The target was the phosphocarrier protein HPr from Desulfovibrio: MEDIEILPEGARLTLRLMMANGLHARPAARISKEAQRYRSSIRIISENGEADAKSILDVLSLAIPHNSLCTLEATGPDAREAVAAVGTIFLQQD

The starting binder was this antibody Fv: VH: QVQLVQSGAEVKKPGSSVKVSCKASGYTFKNYAIHWVRQAPGQGLEWMGIIFPKYGITYYNQRFKGRVTITADESTSTAYMELSSLRSEDTAVYYCARNPPYTPIMRYWGQGTLVTVSS VL: DIVMTQTPLSLSVTPGQPASISCRSSQSLLNSFGINKFHWYLQKPGQSPQLLIYKASNRASGVPDRFSGSGSGTDFTLKISRVEAEDVGVYYCMQDHNDRFTFGQGTKLEIK

Co-folded model of the target and the binder:
Amino acid sequence: MEDIEILPEGARLTLRLMMANGLHARPAARISKEAQRYRSSIRIISENGEADAKSILDVLSLAIPHNSLCTLEATGPDAREAVAAVGTIFLQQD
Amino acid sequence: QVQLVQSGAEVKKPGSSVKVSCKASGYTFKNYAIHWVRQAPGQGLEWMGIIFPKYGITYYNQRFKGRVTITADESTSTAYMELSSLRSEDTAVYYCARNPPYTPIMRYWGQGTLVTVSS
Amino acid sequence: DIVMTQTPLSLSVTPGQPASISCRSSQSLLNSFGINKFHWYLQKPGQSPQLLIYKASNRASGVPDRFSGSGSGTDFTLKISRVEAEDVGVYYCMQDHNDRFTFGQGTKLEIK
């Protein structure tokens, strides 16, 4: 279980992407669909840059590889819930 | 250096199909997306769709629904766009374009392929 | 559908003089965390389009610093501080908000 940091206006979770093929199409689609359920803004931060978690094309273009350290950062009224839900997808295998 | 070289001009009859190729070099083909964009004579640019070759996943402009198919062959580093049921208004220059790192826009462009649809 | 409207549609400029092109979108192009999904392209005569400015204000590699982009949300501007002969062509704005791609109708820049 990863520790979600509570921030004044949001939440943050740093985790390692364990999907064998990285952040490929299926998990990218699941992430964007789940992120769109929340009012908070949600971004995925990696060494390659950052993406809007609600945009499947942004997520796919970021091309996060397996075993990369990533930070989920949400701002808004449901930020903790958003980070938790999206983070659960990052932790699943393929 | 990134290079996208497209197949040559084509003349087609209405009702037929055309398949335009886009051969990529100078980078790892599967790691980037390829867009297709067309331009009718004297007109502006129209986005047709995108493929992510690593996974074969495509997204299309709804205006072309059912008529456009975008594919990629990793073994030859080549993307393809096939447009079916051709009409005279499909006469255009067709471009492929690759995204820049980490952003799904158009950075590197092929030279364009003129497709003329006439009876 | 997001509509991208450019003004003017045609521009005739004396070499060495500035030029300004506007683009307005029918809805905000800011993504959920404040990034403008808005870009400028140039198509020189007989050539493929080329990226000039991405995310409203960032010059693409190799683009001269006389080109600058500004604006946010719905209103965006491309400026050329001193027009040169090689700047002739058609300028297009483009948006990629919410995984959709739409070009403006284009602005033709000519030398007087």
């Amino acid at each position: 279980m990863e520790d979600i940091e509570i921030l004044p206006e949001g939440a943050r979770l740093t985790l390692r992407l364990m999907m064998a093929n990285g952040l490929h199409a299926r998990p990218a689609a699941r992430i964007s669909k789940e992120a769109q359920r929340y009012r908070s803004s949600i971004r995925i931060i990696s060494e390659n840059g950052e993406a809007d978690a609600k945009s499947i094309l942004d997520v796919l273009s970021l091309a996060i590889p397996h075993n990369s350290l990533c930070t989920l950062e949400a701002t808004g009224p449901d930020a903790r819930e958003a980070v938790a839900a999206v983070g659960t997808i990052f932790l699943q295998q393929d | 250096q990134v290079q996208l070289v497209q197949s040559g001009a084509e003349v087609k009859k209405p009702g037929s199909s055309v398949k335009v190729s886009c051969k990529a070099s100078g980078y790892t083909f599967k790691n980037y997306a390829i867009h297709w964009v067309r331009q009718a004579p004297g007109q502006g640019l129209e986005w047709m769709g995108i493929i992510f070759p690593k996974y074969g996943i495509t997204y299309y402009n709804q205006r072309f629904k059912g008529r456009v198919t975008i594919t990629a062959d990793e073994s030859t580093s080549t993307a393809y766009m096939e447009l079916s049921s051709l009409r005279s208004e499909d006469t255009a220059v067709y471009y492929c374009a690759r995204n820049p790192p980490y952003t799904p826009i158009m950075r590197y462009w092929g030279q364009g392929t003129l497709v003329t649809v006439s009876s | 559908d997001i509509v991208m409207t450019q003004t003017p549609l045609s521009l005739s400029v004396t070499p060495g003089q500035p030029a300004s092109i506007s683009c307005r979108s029918s809805q905000s192009l800011l993504n959920s965390f404040g990034i403008n999904k808005f870009h400028w392209y140039l198509q020189k005569p007989g050539q493929s389009p080329q990226l000039l400015i991405y995310k409203a204000s960032n010059r693409a590699s190799g683009v001269p610093d006389r080109f600058s982009g500004s604006g946010s949300g719905t209103d965006f501007t491309l400026k050329i501080s001193r027009v040169e002969a090689e700047d002739v062509g058609v300028y297009y704005c483009m948006q990629d908000h919410n995984d959709r791609f739409t070009f403006g109708q284009g602005t033709k820049l000519e030398i007087k």

Every structure and every effect on binding described here came from prediction, not from laboratory measurement.

The first variant combined H:P104G, L:S32Y and L:K37P (H: and L: mark the binder's heavy and light chains, each numbered sequentially; target residues have no prefix). H:P104 had rested on L57 and S61, L:S32 had touched S41, and L:K37 had formed a salt bridge with D58. After these mutations, the binder was predicted to bind far more loosely. It could not be placed reliably on the target, perhaps because the salt bridge was gone and moving prolines in and out had disturbed the loops.

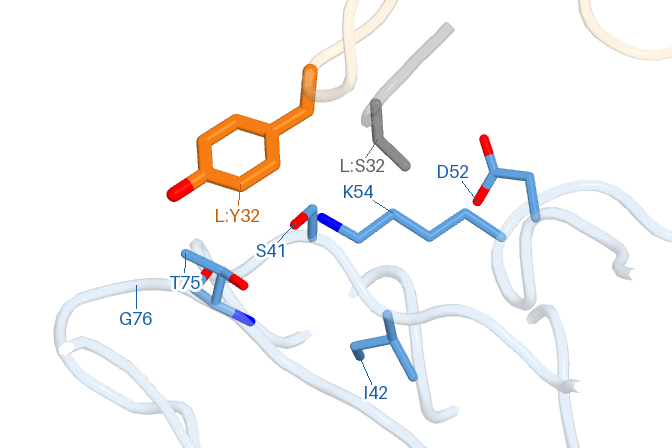
L:S32Y is laid onto the earlier pose near S41 and D52, with the old side chain gray, the new one orange and target residues blue. Each close-up shows one of several predicted models, with close polar atoms joined by dashes; the text follows the consensus of the predictions, so the two can differ.

Next came H:Y55I, H:N99T and H:Y102S. H:Y55 had lain against H24 and A25, H:N99 had grazed S61, and H:Y102 had covered N48 and L62. With these mutations, the expected result was a loss of binding. The isoleucine traded A25 for L60, the threonine made no lasting contact, and the serine kept only L62. The smaller side chains probably covered less surface.

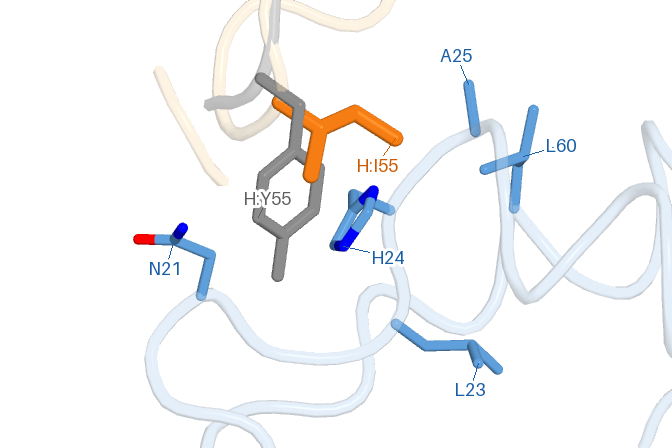
H:Y55I is shown near H24, A25 and L60, with the old binder laid onto the new pose.

The third variant carried H:I57E, L:N31R and L:D99F. H:I57 had touched A25, L:N31 had brushed D52, and L:D99 had hydrogen-bonded to S55 and the backbone of I56 and L57. Against the starting design, this was predicted to be a far poorer binder. No dependable pose emerged. Aspartate suits the exposed backbone amides at the start of a helix, and phenylalanine could not accept those bonds, which may have contributed.

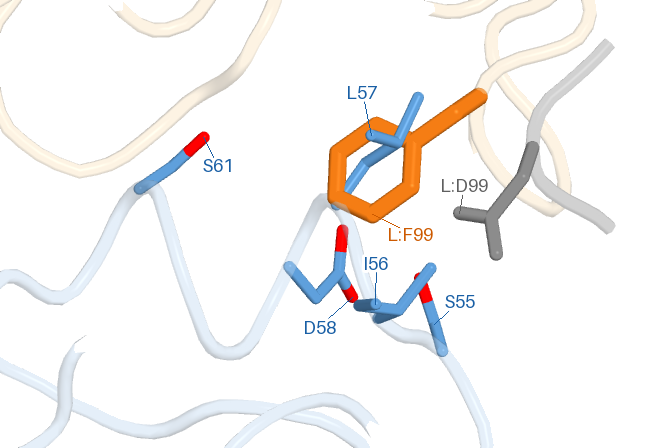
L:D99F is laid onto the earlier pose beside S55, I56 and L57.

Then L:F33Y was paired with L:K37R. The phenylalanine had leaned on S41, R43 and D52, and the lysine had paired with D58. The resulting binder was modelled as tighter than the starting design, and both mutations were carried forward. The tyrosine touched R43, A51 and D52 and hydrogen-bonded to the D52 backbone, while the arginine kept the salt bridge. Either the new bond or arginine's broader charged group could have helped.

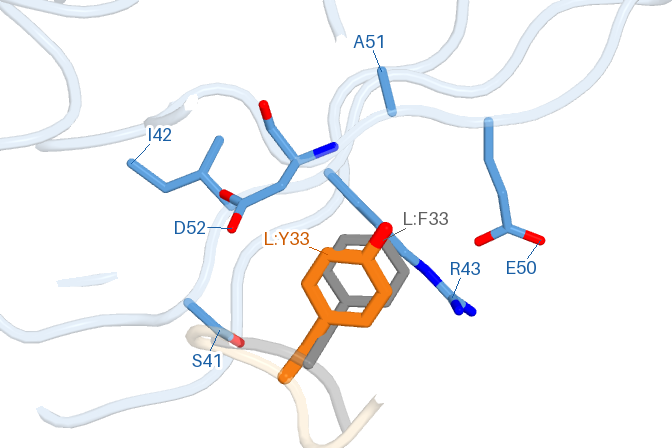
L:F33Y is shown with S41, R43, A51 and D52.

Onto that design went H:Y102K, H:T103Q and L:S32Y. H:Y102 had contacted N48 and L62, H:T103 had skimmed S61, and L:S32 had touched S41 and hydrogen-bonded to D52. The predicted interaction suffered greatly, leaving no trustworthy pose. As in the first variant, tyrosine may have been too bulky for the serine's place.

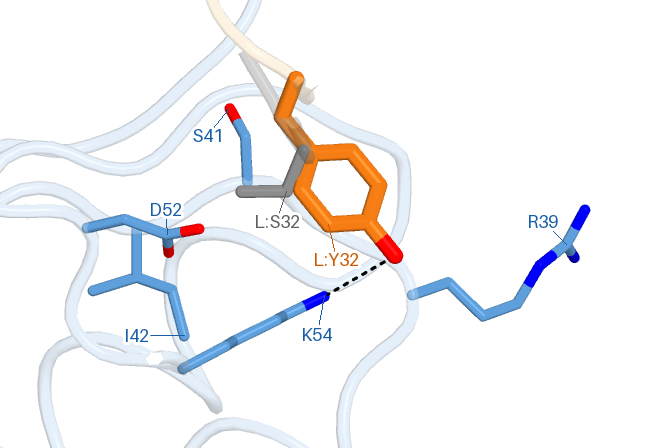
L:S32Y is shown near S41, D52 and K54.

Another variant combined H:F52N, L:Y33E and L:D99S. H:F52 had sat on L57 and L60, L:Y33 on R43, A51 and D52, and L:D99 had held S55 through L57. After these mutations, binding was expected to be far looser. The binder's position was uncertain, but losing aromatic packing and setting an acid beside D52 were plausible costs.

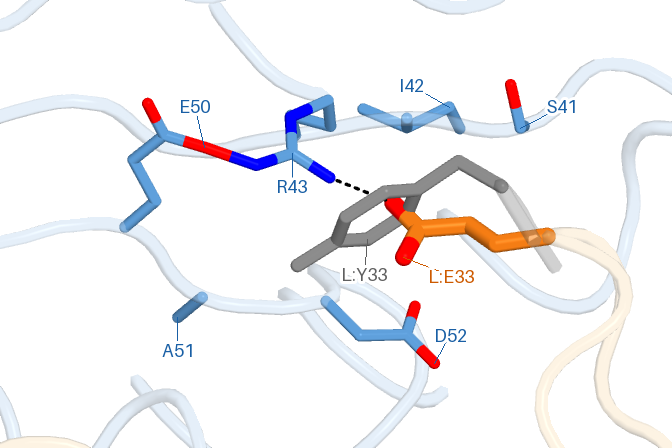
L:Y33E is shown among R43, E50 and D52.

The seventh variant introduced H:P100A, H:Y102H and L:Y33I. H:P100 had made no stable contact, H:Y102 had met N48 and L62, and L:Y33 had lain across R43, A51 and D52. The predicted result was a large improvement in binding, and this became the best design so far. The histidine kept the tyrosine's contacts and added a hydrogen bond to the L62 backbone. The isoleucine lost the bond to D52 but packed against R43 and D52, its own backbone bonding to R43. The alanine stayed off the target, and H:P104 lost S61. The new bonds may have explained the gain, though no mutation was tested alone.

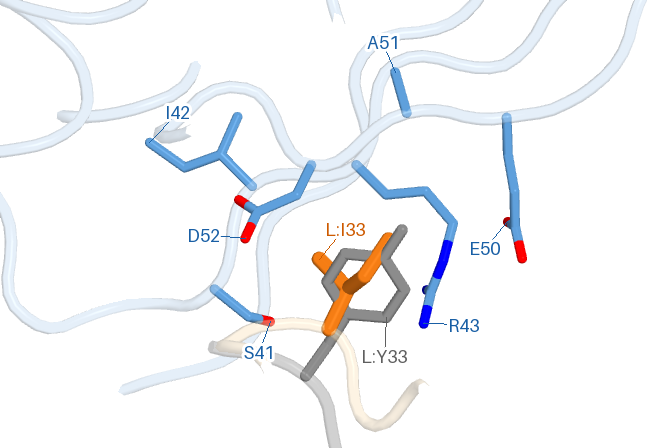
L:Y33I is shown with R43, A51 and D52.

From there came H:K30I, H:P104T and L:F38L. Of the old residues, only H:P104 had steadily touched the target, at L57 and D58. Against the best design so far, these mutations were predicted to leave a poorer binder. The threonine kept only L57, and the other new residues made no steady contact, so any cost from them was presumably indirect.

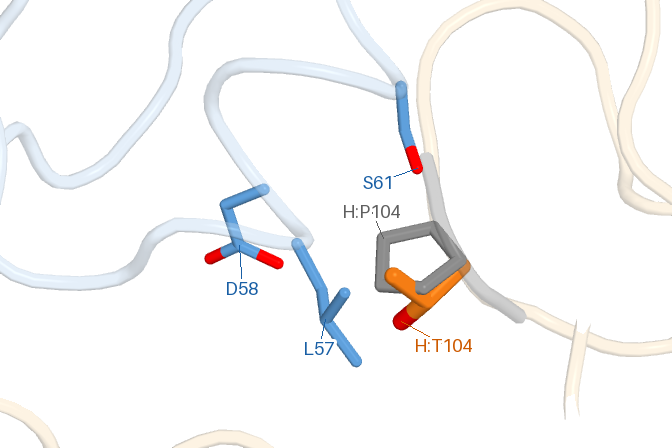
H:P104T is shown beside L57, D58 and S61.

H:P104T was then joined by H:I57T and L:H97V. The proline had met L57 and D58, H:I57 had met A25, and L:H97 had lacked a regular partner. This binder was modelled as about as tight as the best design so far, which stayed in place. H:T57 still reached A25, H:T104 kept L57, the valine stayed clear, and L:S32 gained a backbone hydrogen bond with D52. Both threonines seemed tolerable, at least in this company.

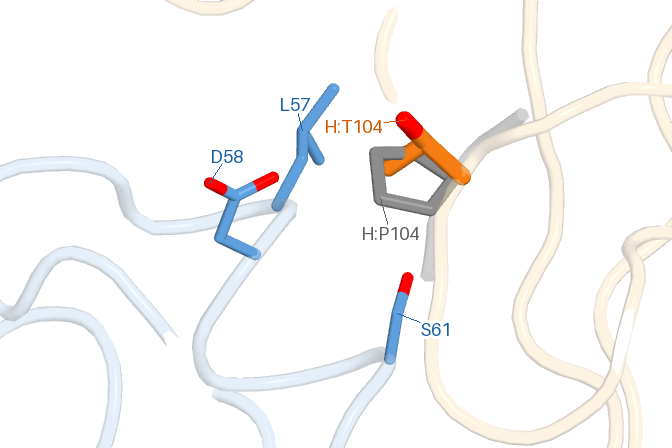
H:P104T is shown with L57, D58 and S61.

The tenth variant combined H:I57T and H:P104T with L:N31D. Alongside the same old heavy-chain contacts, L:N31 had lightly touched D52 and D58. The computed interaction suffered. The threonines and L:S32 behaved as in the previous variant, but the aspartate put negative charge near D52 and D58. Repulsion was the likely reason, although the absence of L:H97V also distinguished this variant.

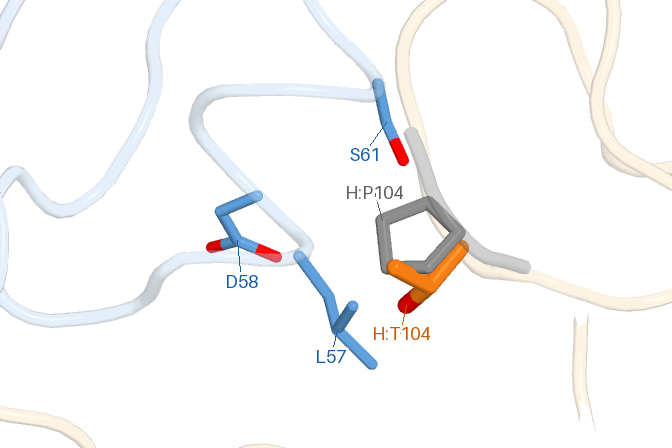
H:P104T is drawn near L57, D58 and S61.

Next, H:P104T and L:N31D came with L:L30V. The proline had packed against L57 and D58, the asparagine had brushed D52 and D58, and the leucine had made no lasting contact. After these mutations, the binder was predicted to bind far more loosely. The threonine kept only L57, the aspartate again faced the acids, and the valine stayed off the target. The contacts did not explain why this loss was larger.

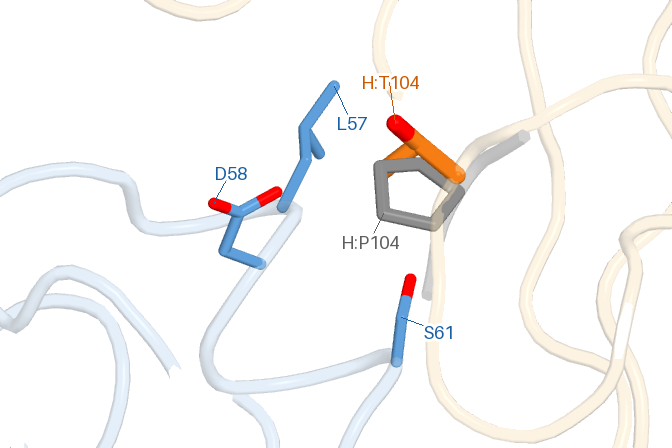
H:P104T appears alongside L57, D58 and S61.

The twelfth variant carried H:N99S, L:I35L and L:D99L. H:N99 had grazed S61, L:I35 had grazed E50, and L:D99 had bonded to S55, I56 and L57. The expected result was a large loss of binding. Both light touches vanished, and L:L99 merely rested on L57. Elsewhere, H:I57 lost A25, while H:F52 gained S61 and L:S32 a backbone bond with D52. Losing the aspartate's hydrogen bonds was the likeliest cause, consistent with the earlier phenylalanine and serine variants.

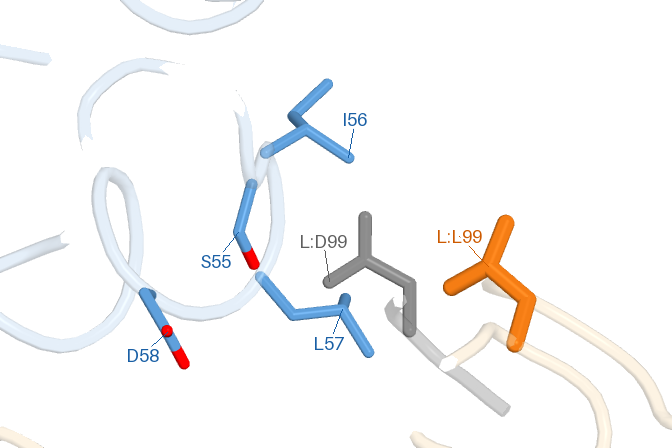
L:D99L is shown beside S55, I56 and L57.

Then H:K54I was paired with L:N31D. The lysine had made no steady contact, and the asparagine had skimmed D52 and D58. Against the best design so far, the pair was predicted to leave a poorer binder. The isoleucine found no partner, and although H:P104 regained S61, the aspartate sat near both acids. That again suggested repulsion, this time with the proline intact.

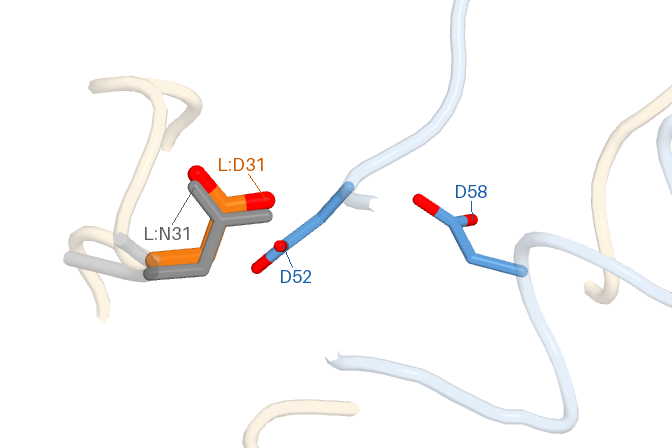
L:N31D is shown with D52 and D58.

Another variant combined H:H102Y, H:P104I and L:N31D. The histidine had touched N48 and bonded to L62, the proline had met L57 and D58, and the asparagine had bordered D52 and D58. This binder was modelled as far looser than the best design so far. The tyrosine packed without the hydrogen bond, the isoleucine kept only L57, and L:D99 lost its bond to the L57 backbone. These losses probably compounded the new aspartate's repulsion.

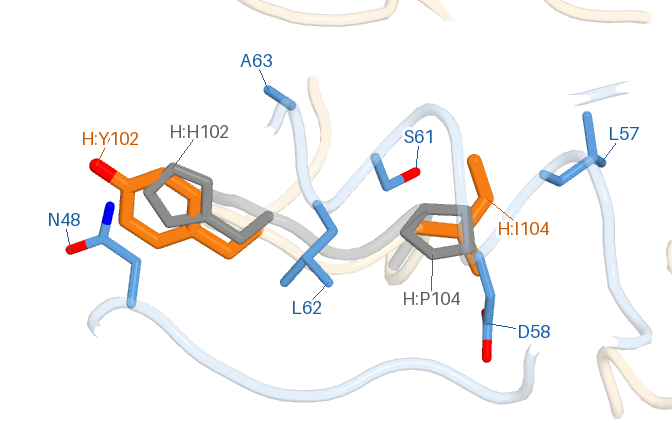
H:H102Y and H:P104I are shown with N48, L57, D58 and L62.

H:H102Y and L:N31D were also tried with L:I33F. Besides the histidine's and asparagine's contacts just described, L:I33 had touched R43 and D52, its backbone bonding to R43. The predicted interaction suffered badly. The phenylalanine spread over S41, I42, R43 and D52, but the bonds to R43 and L62 disappeared, as did that from L:S32 to D52, and the aspartate lay near D52. Broader packing apparently could not make up for poorer polar interactions.

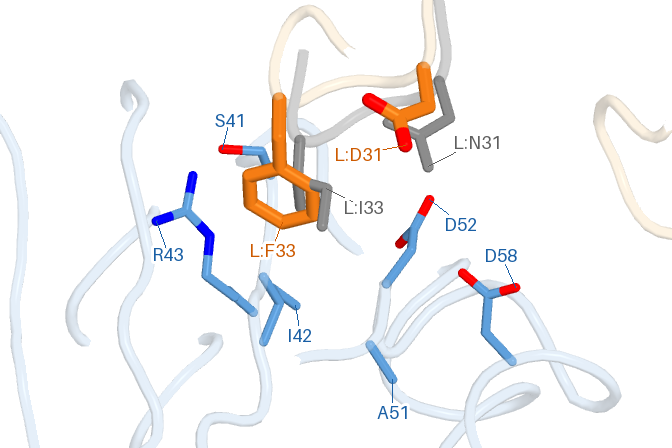
L:I33F and L:N31D are shown with S41, R43, D52 and D58.

The next variant brought together H:K54I, H:H102G and H:P104T. The lysine had lacked a stable partner, the histidine had held N48 and L62, and the proline L57 and D58. After these mutations, binding was expected to be far looser. The glycine only grazed N48, S61 and L62, the threonine kept L57, and the isoleucine stayed clear. H:Y59 lost I56, while H:Y55 gained L23. Removing the histidine's ring and hydrogen bond was a plausible cause.

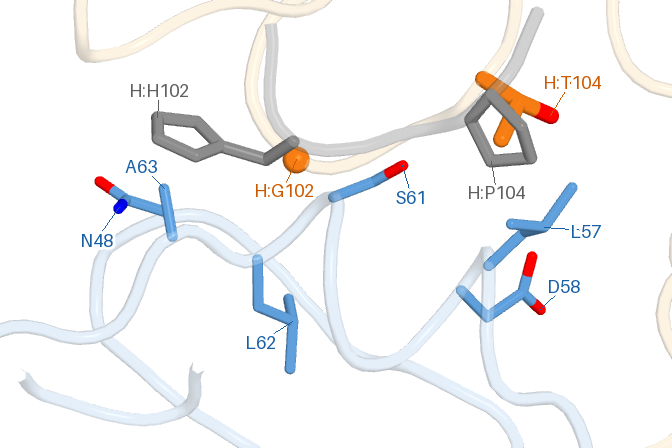
H:H102G and H:P104T are shown with N48, L57, S61 and L62.

The best design overall was therefore the seventh variant, which differed from the start by H:P100A, H:Y102H, L:F33I and L:K37R. It had a confidently modelled interface and was predicted to bind far better than the starting design.

Its sequence was: VH: QVQLVQSGAEVKKPGSSVKVSCKASGYTFKNYAIHWVRQAPGQGLEWMGIIFPKYGITYYNQRFKGRVTITADESTSTAYMELSSLRSEDTAVYYCARNAPHTPIMRYWGQGTLVTVSS VL: DIVMTQTPLSLSVTPGQPASISCRSSQSLLNSIGINRFHWYLQKPGQSPQLLIYKASNRASGVPDRFSGSGSGTDFTLKISRVEAEDVGVYYCMQDHNDRFTFGQGTKLEIK

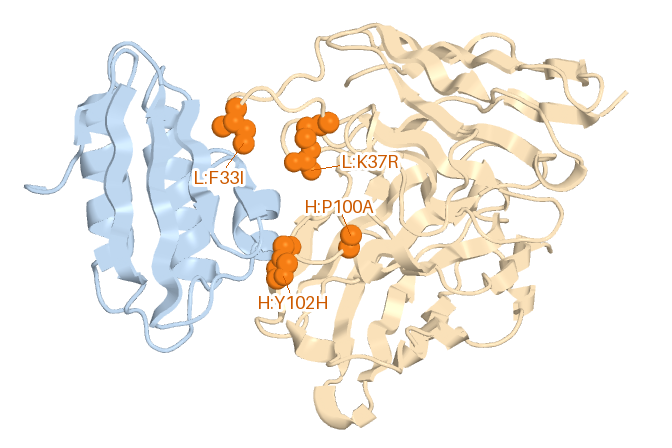
The whole final complex is shown with the target pale blue, the binder pale orange and the mutated side chains as orange spheres.

So what did this target want? The predictions favored aromatic and nonpolar cover for I56, L57 and L60, supplied by H:F52, H:Y55, H:Y59, H:P104 and L:F101. Around that patch, they favored well-matched polar partners: L:D99 at the helix start by S55, a positive L:R37 opposite D58, a small L:S32 bonding to D52, and H:H102 bonding to the L62 backbone. Isoleucine at L:33 suited R43 in the best combination, while H:57 and H:104 could accept threonine in one setting.

Because the mutations always came in groups, these individual roles remained inferences. Still, the predictions consistently went against variants that replaced L:D99, put tyrosine at L:32, shrank H:102 to serine or glycine, or placed a negative charge at L:31, beside D52 and D58.